Mutational analysis of a minibinder against pyridoxine/pyridoxamine 5'-phosphate oxidase

The target was pyridoxine/pyridoxamine 5'-phosphate oxidase from Psychrobacter cryohalolentis.

Target sequence: MSMDFSDQRLSYEKGQLDQQSIPASPFELLNVWMQQAIEENVQEPYAMSLATCGADNKPSVRIVLLREITDKGIVFYTNYESAKGQDIAENPNVEALFFWHKLERQIRISGSIAKIDADKSAAYFQKRPHDSQVGAWVSQPQSGEVANRDVMEQTFEQLKIDYPEGAAVPTPEFWGGYEITVNEIEFWQGRANRMHDRIVYHKEADGSFSTKRLLP

Starting binder sequence: GDDAFDDAIAGVAEAIFEAFEDFYEEYGDFFFGSFNGFDDGDRYSRYYDLLEAIADAIRELFRDNGVSLDDVEIEIDPFDFELDVSRRPS

A model of the two together, with the target as the first chain:
Amino acid sequence: MSMDFSDQRLSYEKGQLDQQSIPASPFELLNVWMQQAIEENVQEPYAMSLATCGADNKPSVRIVLLREITDKGIVFYTNYESAKGQDIAENPNVEALFFWHKLERQIRISGSIAKIDADKSAAYFQKRPHDSQVGAWVSQPQSGEVANRDVMEQTFEQLKIDYPEGAAVPTPEFWGGYEITVNEIEFWQGRANRMHDRIVYHKEADGSFSTKRLLP
Amino acid sequence: GDDAFDDAIAGVAEAIFEAFEDFYEEYGDFFFGSFNGFDDGDRYSRYYDLLEAIADAIRELFRDNGVSLDDVEIEIDPFDFELDVSRRPS
Repeated sequence: MSMDFSDQRLSYEKGQLDQQSIPASPFELLNVWMQQAIEENVQEPYAMSLATCGADNKPSVRIVLLREITDKGIVFYTNYESAKGQDIAENPNVEALFFWHKLERQIRISGSIAKIDADKSAAYFQKRPHDSQVGAWVSQPQSGEVANRDVMEQTFEQLKIDYPEGAAVPTPEFWGGYEITVNEIEFWQGRANRMHDRIVYHKEADGSFSTKRLLP
Repeated sequence: GDDAFDDAIAGVAEAIFEAFEDFYEEYGDFFFGSFNGFDDGDRYSRYYDLLEAIADAIRELFRDNGVSLDDVEIEIDPFDFELDVSRRPS
């Protein structure tokens, strides 16, 4: 008898989602789920929605891309002078959400956010493809607003003329990384198996994570 | 009103991921078949197309909640793959 292991399922392998068998670190589980999303051809698996809320108590939401999972959180890169940057400066509490419809999976992350070291942001910027480095300057050169797609594309093409492939592109002071230090993370698996629907990691006062399984 | 806007913003994450799924079901294998290795000049145009489709879904969400689109700001940055949704300043 031969078995097609691609059909024996995340449920079969989900001994890791059973509370007794899951990693002590949520970051190990996050890495496992991310790798599975890639293997199952989830499109843009690193895309997350990020909610911020400034001192005015008015939330805003955006898509950003996860770029790194660390020992304590997750990292993305952005324009610090955007609306999210203003909110974060006033209130570092954030919520991030991944939802992979194809896998019926959701990951919800609550935490506090801060800029990463500027030298690390610059090092990451300089490793980006040339066109990505140039693109970071498109939204900032003037008033910080790009009127429409045609203007954005014309600005991008002009900047590529000014900074051709191989030319050094300076790292913008307004561009860099944020780390969300995780306080709580929930792994949610859709309704195929009620006993394994939700695993929540909560950071304790001593820095360790406790786990709970929440049923539907 | 403010309550309607806040109700709509709460649904934005779901609208984003539903729009991802709808876009990829229609165009996914062709559009993103070489996504991670794709290096021609179209990459950011394709990101813009996807982000616009997501923006359209978000606009529909706000309309369904009774919010005027004059009160909603949606900004697209295809180079960092960002889409921001916020209240337009009055």

All structures and binding effects described here came from computation rather than measurement.

1. The edit I16W replaced an isoleucine in the binder's first helix that packed against the target's Ile63. Predicted binding was reduced, and the starting design remained the reference. The tryptophan kept that contact and reached the target's Met48 and Ser49, but binder Leu83 no longer packed on Ile63. The bulky ring may have crowded a patch shared with the binder's second strand.

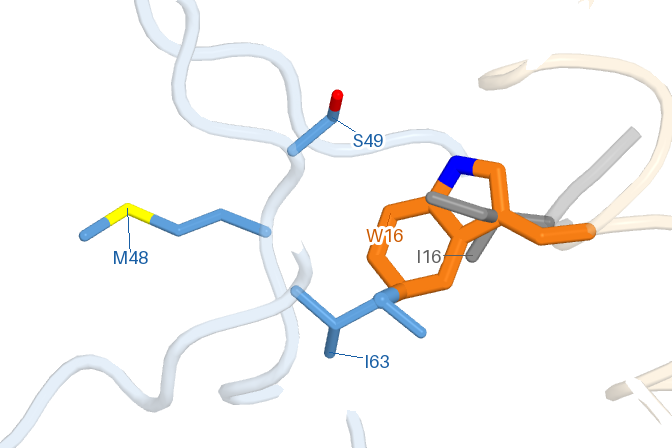
I16W beside target Met48, Ser49 and Ile63, with the old side chain in gray, the new one in orange and target residues in blue. These views use one predicted model apiece and draw its polar contacts as dashes; the discussion ignores those that don't recur across predictions.

2. Earlier in the same helix, I9L changed a residue resting on the target's Val61. The edit was computed to be favorable, and this mutant became the reference. Leucine touched both Val61 and the target's Pro59, although binder Asp84 lost its salt bridge to target Lys84. Branching farther from the backbone probably let leucine cover more of this nonpolar surface.

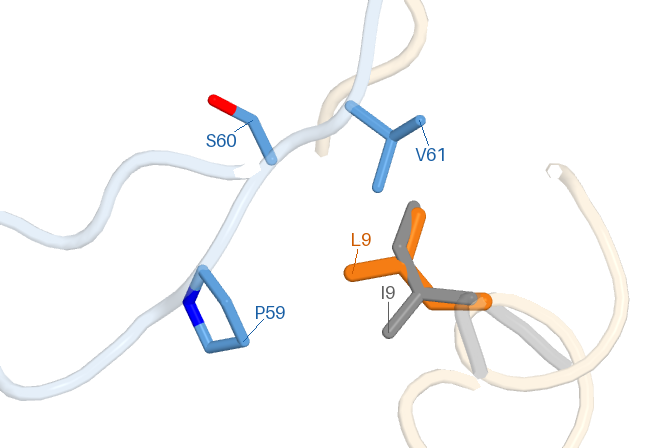
I9L with target Pro59, Ser60 and Val61.

3. E75Q/I76T altered the binder's first strand, where Glu75 grazed target Ser143 and Ile76 grazed target Met152. The mutant had reduced predicted binding and was set aside. Gln75 only brushed target Gln142, Thr76 made no lasting contact, and the backbone of binder Ser45 lost its hydrogen bond to target Arg149. The cost may have been indirect, since both positions were peripheral.

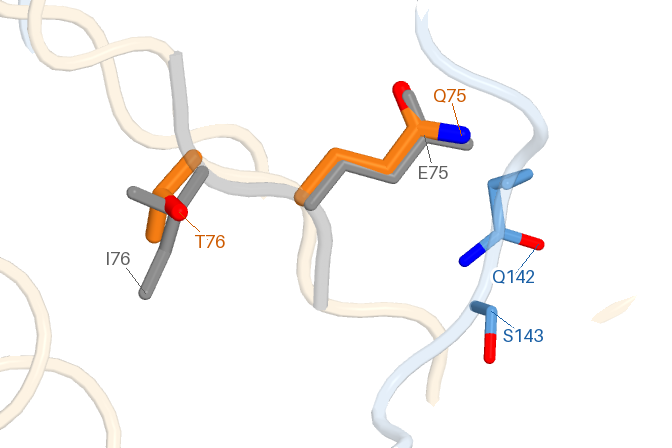
E75Q/I76T near target Gln142 and Ser143.

4. F79Y/D80E lay in the loop between the binder's strands. Phe79 packed against target Gly135, Val138, Met152 and Phe156, with a backbone hydrogen bond to Arg128; Asp80 formed a salt bridge with that arginine and a hydrogen bond with target Trp175. Predicted binding was improved, and both edits entered the reference. Tyr79 kept the packing but not the backbone bond, while Glu80 kept the aspartate's partners. The longer acid may have reached them more comfortably, but neither edit could be credited alone.

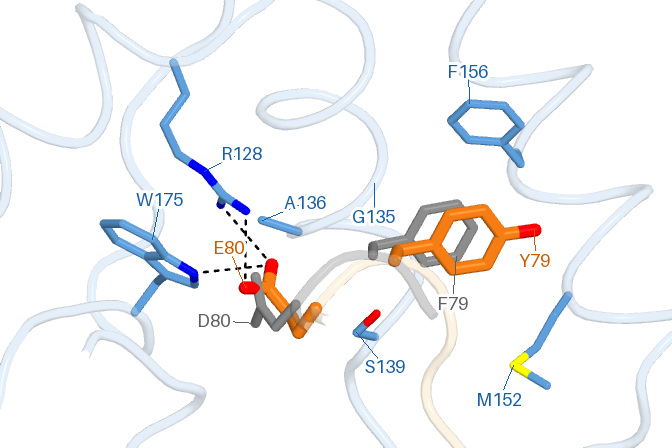
F79Y/D80E among target Arg128, Gly135, Met152, Phe156 and Trp175.

5. In R43K/R87H, binder Arg43 of the second helix had lightly touched target Ser132, and Arg87 of the second strand had packed against target Lys58 despite their like charges. The pair was computed to be strongly unfavorable and was dropped. Lys43 had no stable contact, His87 hardly met Lys58, and binder Phe17 lost target Met48. These modest changes did not readily explain so large an effect.

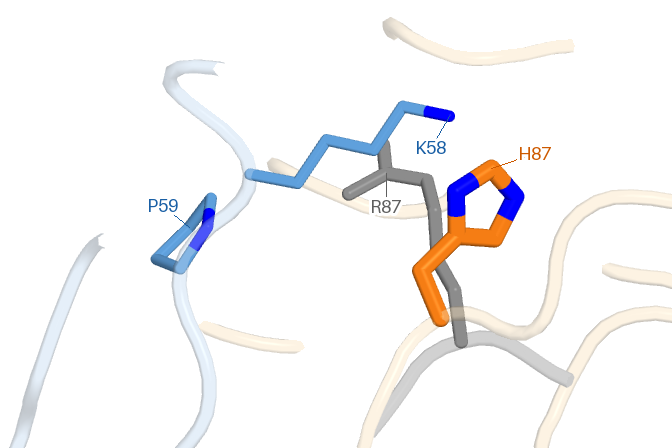
R87H beside target Lys58 and Pro59.

6. Y79D/F81Y changed the binder's Tyr79, seated among target Gly135, Val138, Met152 and Phe156, and Phe81, which lay on target Ile63 and Leu65. Predicted binding was greatly reduced, leaving the reference in place. The mutant could not be positioned reliably on the target. Burying a carboxylate in a nonpolar pocket was a plausible cause, though the hydroxyl added at position 81 may have contributed.

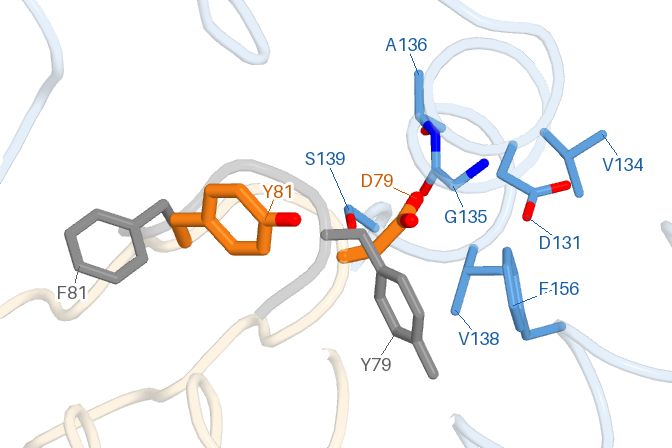
Y79D/F81Y laid onto the earlier design's pose, near target Gly135, Val138 and Phe156.

7. Y79V/F81I exchanged the same two binder rings, from the target's Phe156 pocket and Ile63/Leu65 patch, for branched aliphatic side chains. This combination was computed to be highly unfavorable and was discarded. Again, no dependable binding arrangement emerged. Hydrophobicity alone was apparently insufficient, and at least one site probably needed a larger side chain.

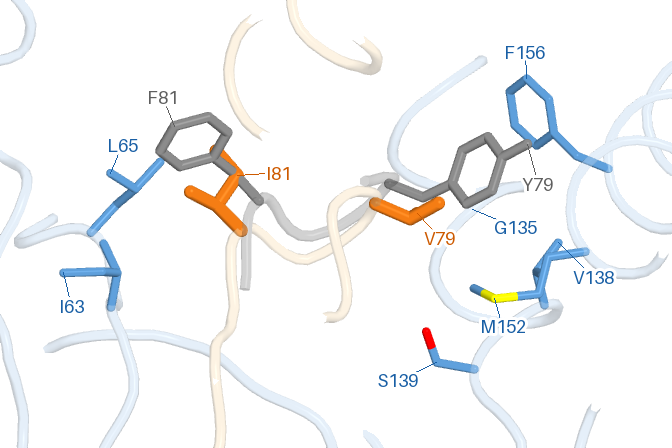
Y79V/F81I with target Ile63, Leu65, Val138, Met152 and Phe156.

8. D6H/P78L replaced binder Asp6, in the first helix and just within reach of target Pro59, and loop residue Pro78, which packed on target Met152. The reference was retained because predicted binding was sharply reduced. The mutant's placement was too uncertain to assign contacts. Losing proline's rigidity might have loosened the loop carrying Tyr79 and Glu80, but the edits were not separated.

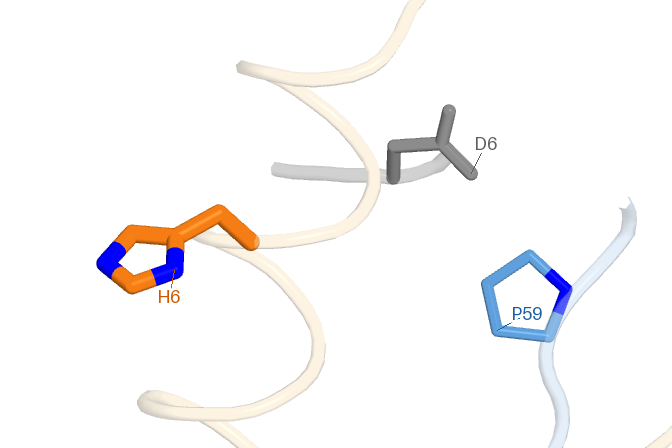
D6H near target Pro59, with the mutant laid onto the earlier design's pose.

9. F20M/N36L fell in the binder's first helix, where Phe20 packed on target Glu44 and Ala47 and Asn36 had no persistent target contact. The pair was computed to be favorable and was carried into the reference. Met20 touched only Glu44, Leu36 stayed off the interface, and binder Asp77 lost a hydrogen bond to target Ser139. The contacts did not explain the gain, which might have reflected leucine's greater helix propensity or methionine's flexibility.

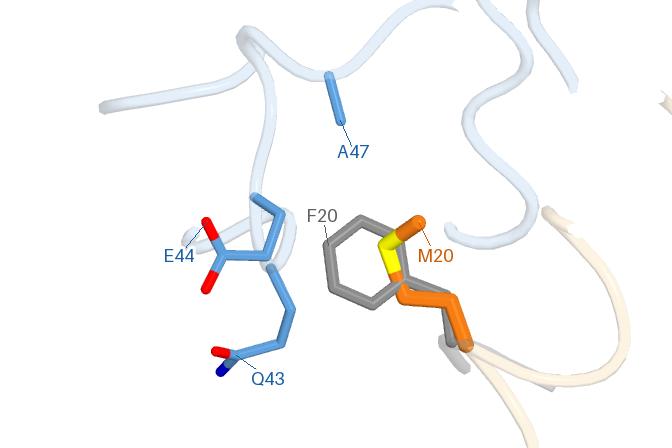
F20M with target Gln43, Glu44 and Ala47.

10. F17Y added a hydroxyl to a first-helix binder residue nestled against target Met48, Leu97, Phe98 and Phe99. With predicted binding reduced, the edit was not kept. Tyr17 hydrogen-bonded to the backbone of target Ala47 and retained both phenylalanines, but left Met48 and Leu97. The new bond probably failed to repay the lost packing and the burial of a polar group.

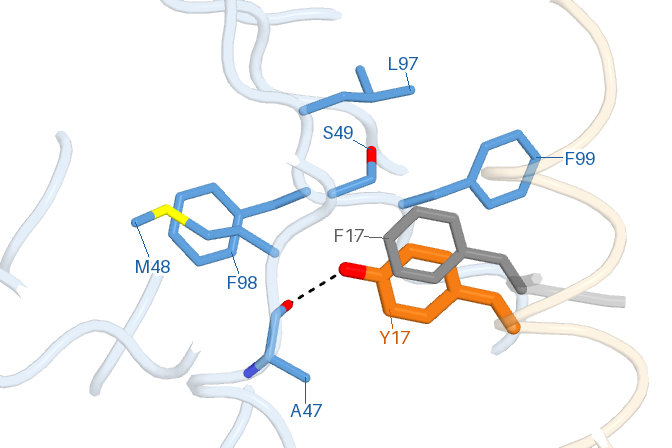
F17Y among target Ala47, Met48, Leu97, Phe98 and Phe99.

11. P78W/Y79W enlarged two binder loop residues. Pro78 touched target Met152, while Tyr79 occupied its pocket and, in the current reference, also hydrogen-bonded to the Met152 backbone. The mutant was computed to be unfavorable and was not adopted. Trp78 additionally reached target Val146, and Trp79 kept the packing without the hydrogen bond. Binder Tyr44, Ser45 and Ile54 lost interactions with target Ser132, Arg149 and Ile63, respectively, suggesting that the added bulk shifted the second helix.

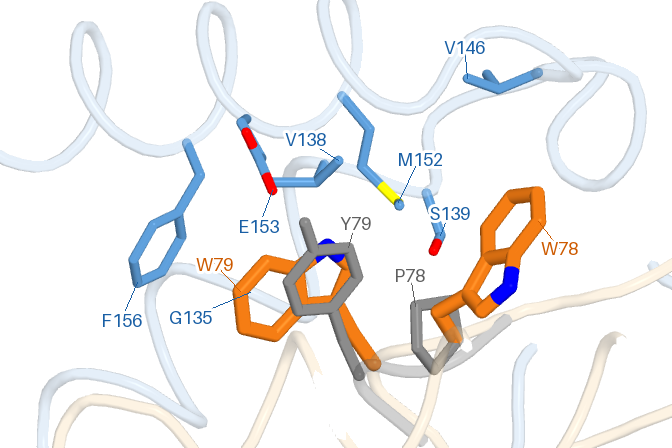
P78W/Y79W with target Val138, Val146, Met152 and Phe156.

12. S34N/F81D combined an edit at binder Ser34, a first-helix residue without stable target contact, with one at Phe81, now packed on target Glu44, Ile63 and Leu65. Predicted binding was severely reduced, and the reference stood. Asn34 hydrogen-bonded to the Glu44 backbone. Asp81 kept Leu65 and gained a salt bridge to target Arg67, but lost Glu44 and Ile63, while binder Glu80 lost its salt bridge to target Arg128. The new ion pair was probably a poor substitute for aromatic packing.

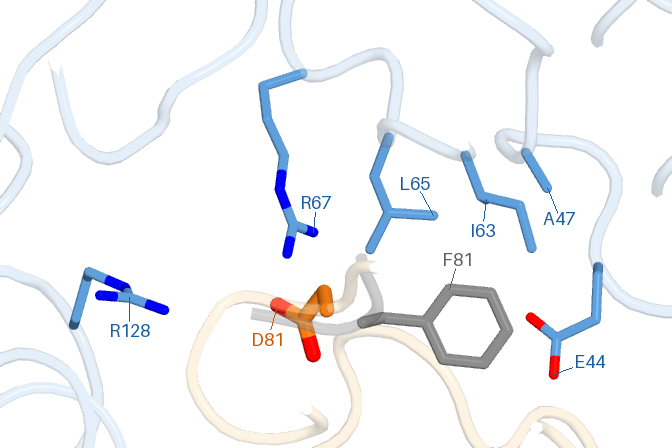
F81D with target Glu44, Ile63, Leu65, Arg67 and Arg128.

13. E80S shortened and neutralized the binder loop residue that engaged target Arg128 and Trp175. This single edit was computed to be strongly unfavorable and was rejected. No trustworthy pose was obtained. Because both aspartate and glutamate had engaged these partners, a carboxylate here appeared to anchor the loop.

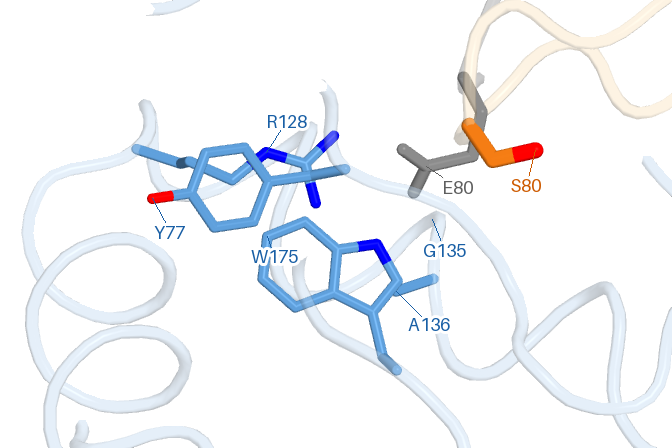
E80S near target Arg128 and Trp175.

14. M20F/Y79F restored two starting phenylalanines in place of binder Met20, which touched target Glu44, and Tyr79, with its pocket packing and bond to the target's Met152 backbone. Predicted binding was reduced, so neither reversion was kept. Phe20 regained target Ala47, but Phe79 lost all contact with Met152, as did binder Tyr48. This was consistent with a useful role for the tyrosine hydroxyl, without isolating it.

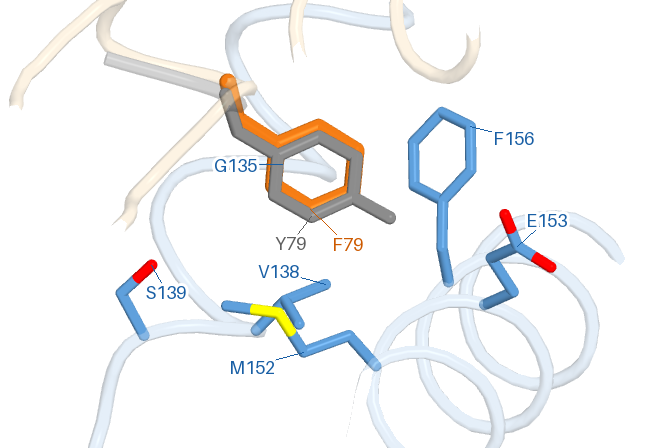
Y79F with target Gly135, Val138, Met152 and Phe156.

15. Y79M tested the binder's tyrosine alone, removing the ring and hydroxyl that engaged the target's Met152/Phe156 pocket. The edit was computed to be unfavorable, and tyrosine was retained. Methionine still packed on target Gly135, Val138 and Phe156 but neither touched nor bonded to Met152. Binder Ser45 also lost its backbone bond to target Arg149. Tyrosine seemed to suit the pocket by both filling it and offering a hydrogen bond.

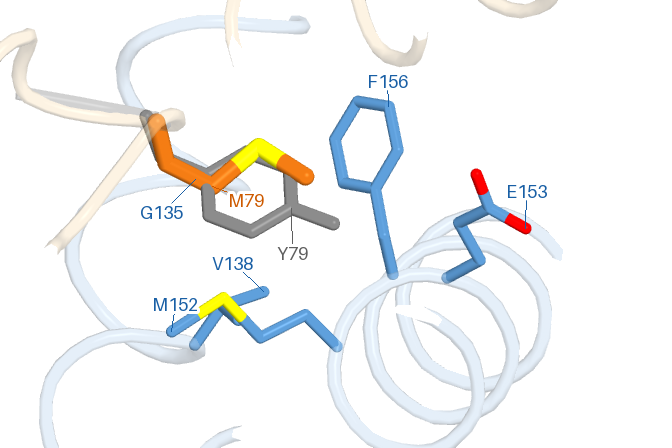
Y79M with target Gly135, Val138, Met152 and Phe156.

16. S34N/Y48W changed the binder's noncontacting Ser34 and its second-helix Tyr48, which lay against target Arg149 and Met152. Predicted binding was essentially unchanged, as was the reference. Asn34 made no lasting contact, while Trp48 kept the tyrosine's partners and added target Glu153. Binder Glu52 gained a salt bridge to Arg149, but Pro78 lost Met152, so gains and losses may have balanced.

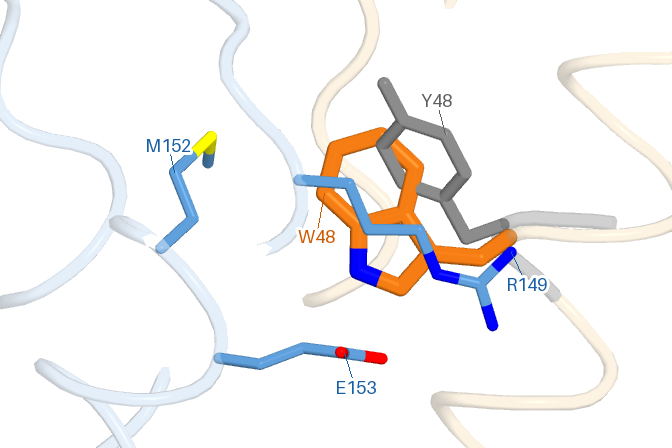
Y48W with target Arg149, Met152 and Glu153.

17. E18Q/S34N paired the same serine edit with one at binder Glu18, a first-helix residue that only skimmed target His101. The mutant was computed to be about neutral and was not carried forward. Gln18 remained marginal and Asn34 stayed off the interface. The apparent tolerance of Asn34 here and in mutant 16 pointed to F81D as the main liability in mutant 12.

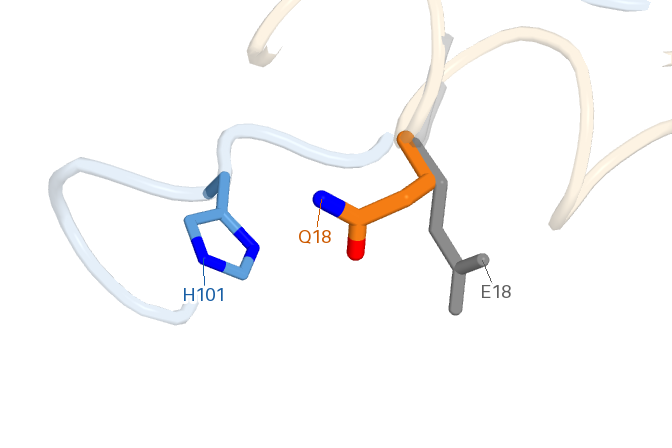
E18Q beside target His101.

18. D6M/Y48E replaced binder Asp6, at the fringe of target Pro59, and Tyr48, packed on target Arg149 and Met152. Reduced predicted binding left the reference as it was. Met6 packed on Pro59, and Glu48 formed a salt bridge with Arg149 but lost Met152. Binder Ser45 and Asp49 lost their polar bonds to Arg149, suggesting that the new acid competed with an existing network.

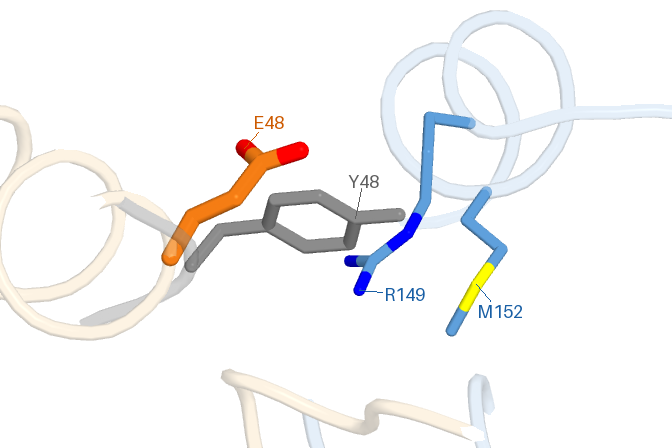
Y48E with target Arg149 and Met152.

The best design overall was mutant 9, which carried I9L/F20M/N36L/F79Y/D80E. Its predicted binding was greatly improved over the start, and its interface was modelled with confidence.

Final binder sequence: GDDAFDDALAGVAEAIFEAMEDFYEEYGDFFFGSFLGFDDGDRYSRYYDLLEAIADAIRELFRDNGVSLDDVEIEIDPYEFELDVSRRPS

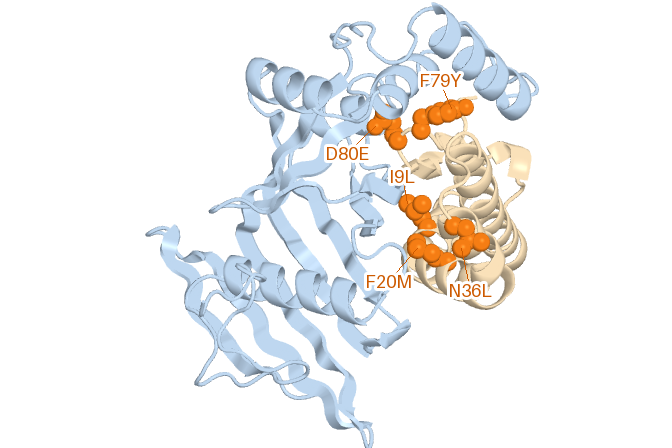
The final complex, with the target in pale blue, the binder in pale orange and side chains that differ from the start as orange spheres.

The predictions favored an interface carried largely by binder positions 79 to 81: tyrosine at 79 for the target's Met152/Phe156 pocket, an acid at 80 for target Arg128 and Trp175, and phenylalanine at 81 over target Ile63 and Leu65. Binder Pro78 preceded them, and Leu83 and Val85 followed, pairing through their backbones with target Ile63 and Val61. In the binder's first helix, the predictions favored leucine at 9, isoleucine at 16 and phenylalanine at 17 for the target's nonpolar surface, with Met20 and Leu36 supported only as a pair. In the second, they favored an aromatic residue at 48, with Ser45 and Asp49 left to hold target Arg149.

The predictions weighed most clearly against removing the acid at 80, adding bulk at 16 or adding a hydroxyl at 17. Paired edits also counseled against small or charged residues at 79 and 81, and against casually replacing Pro78, Arg43 or Arg87. Where a new hydrogen bond or salt bridge came at the expense of nonpolar packing on the target, predicted binding was generally reduced.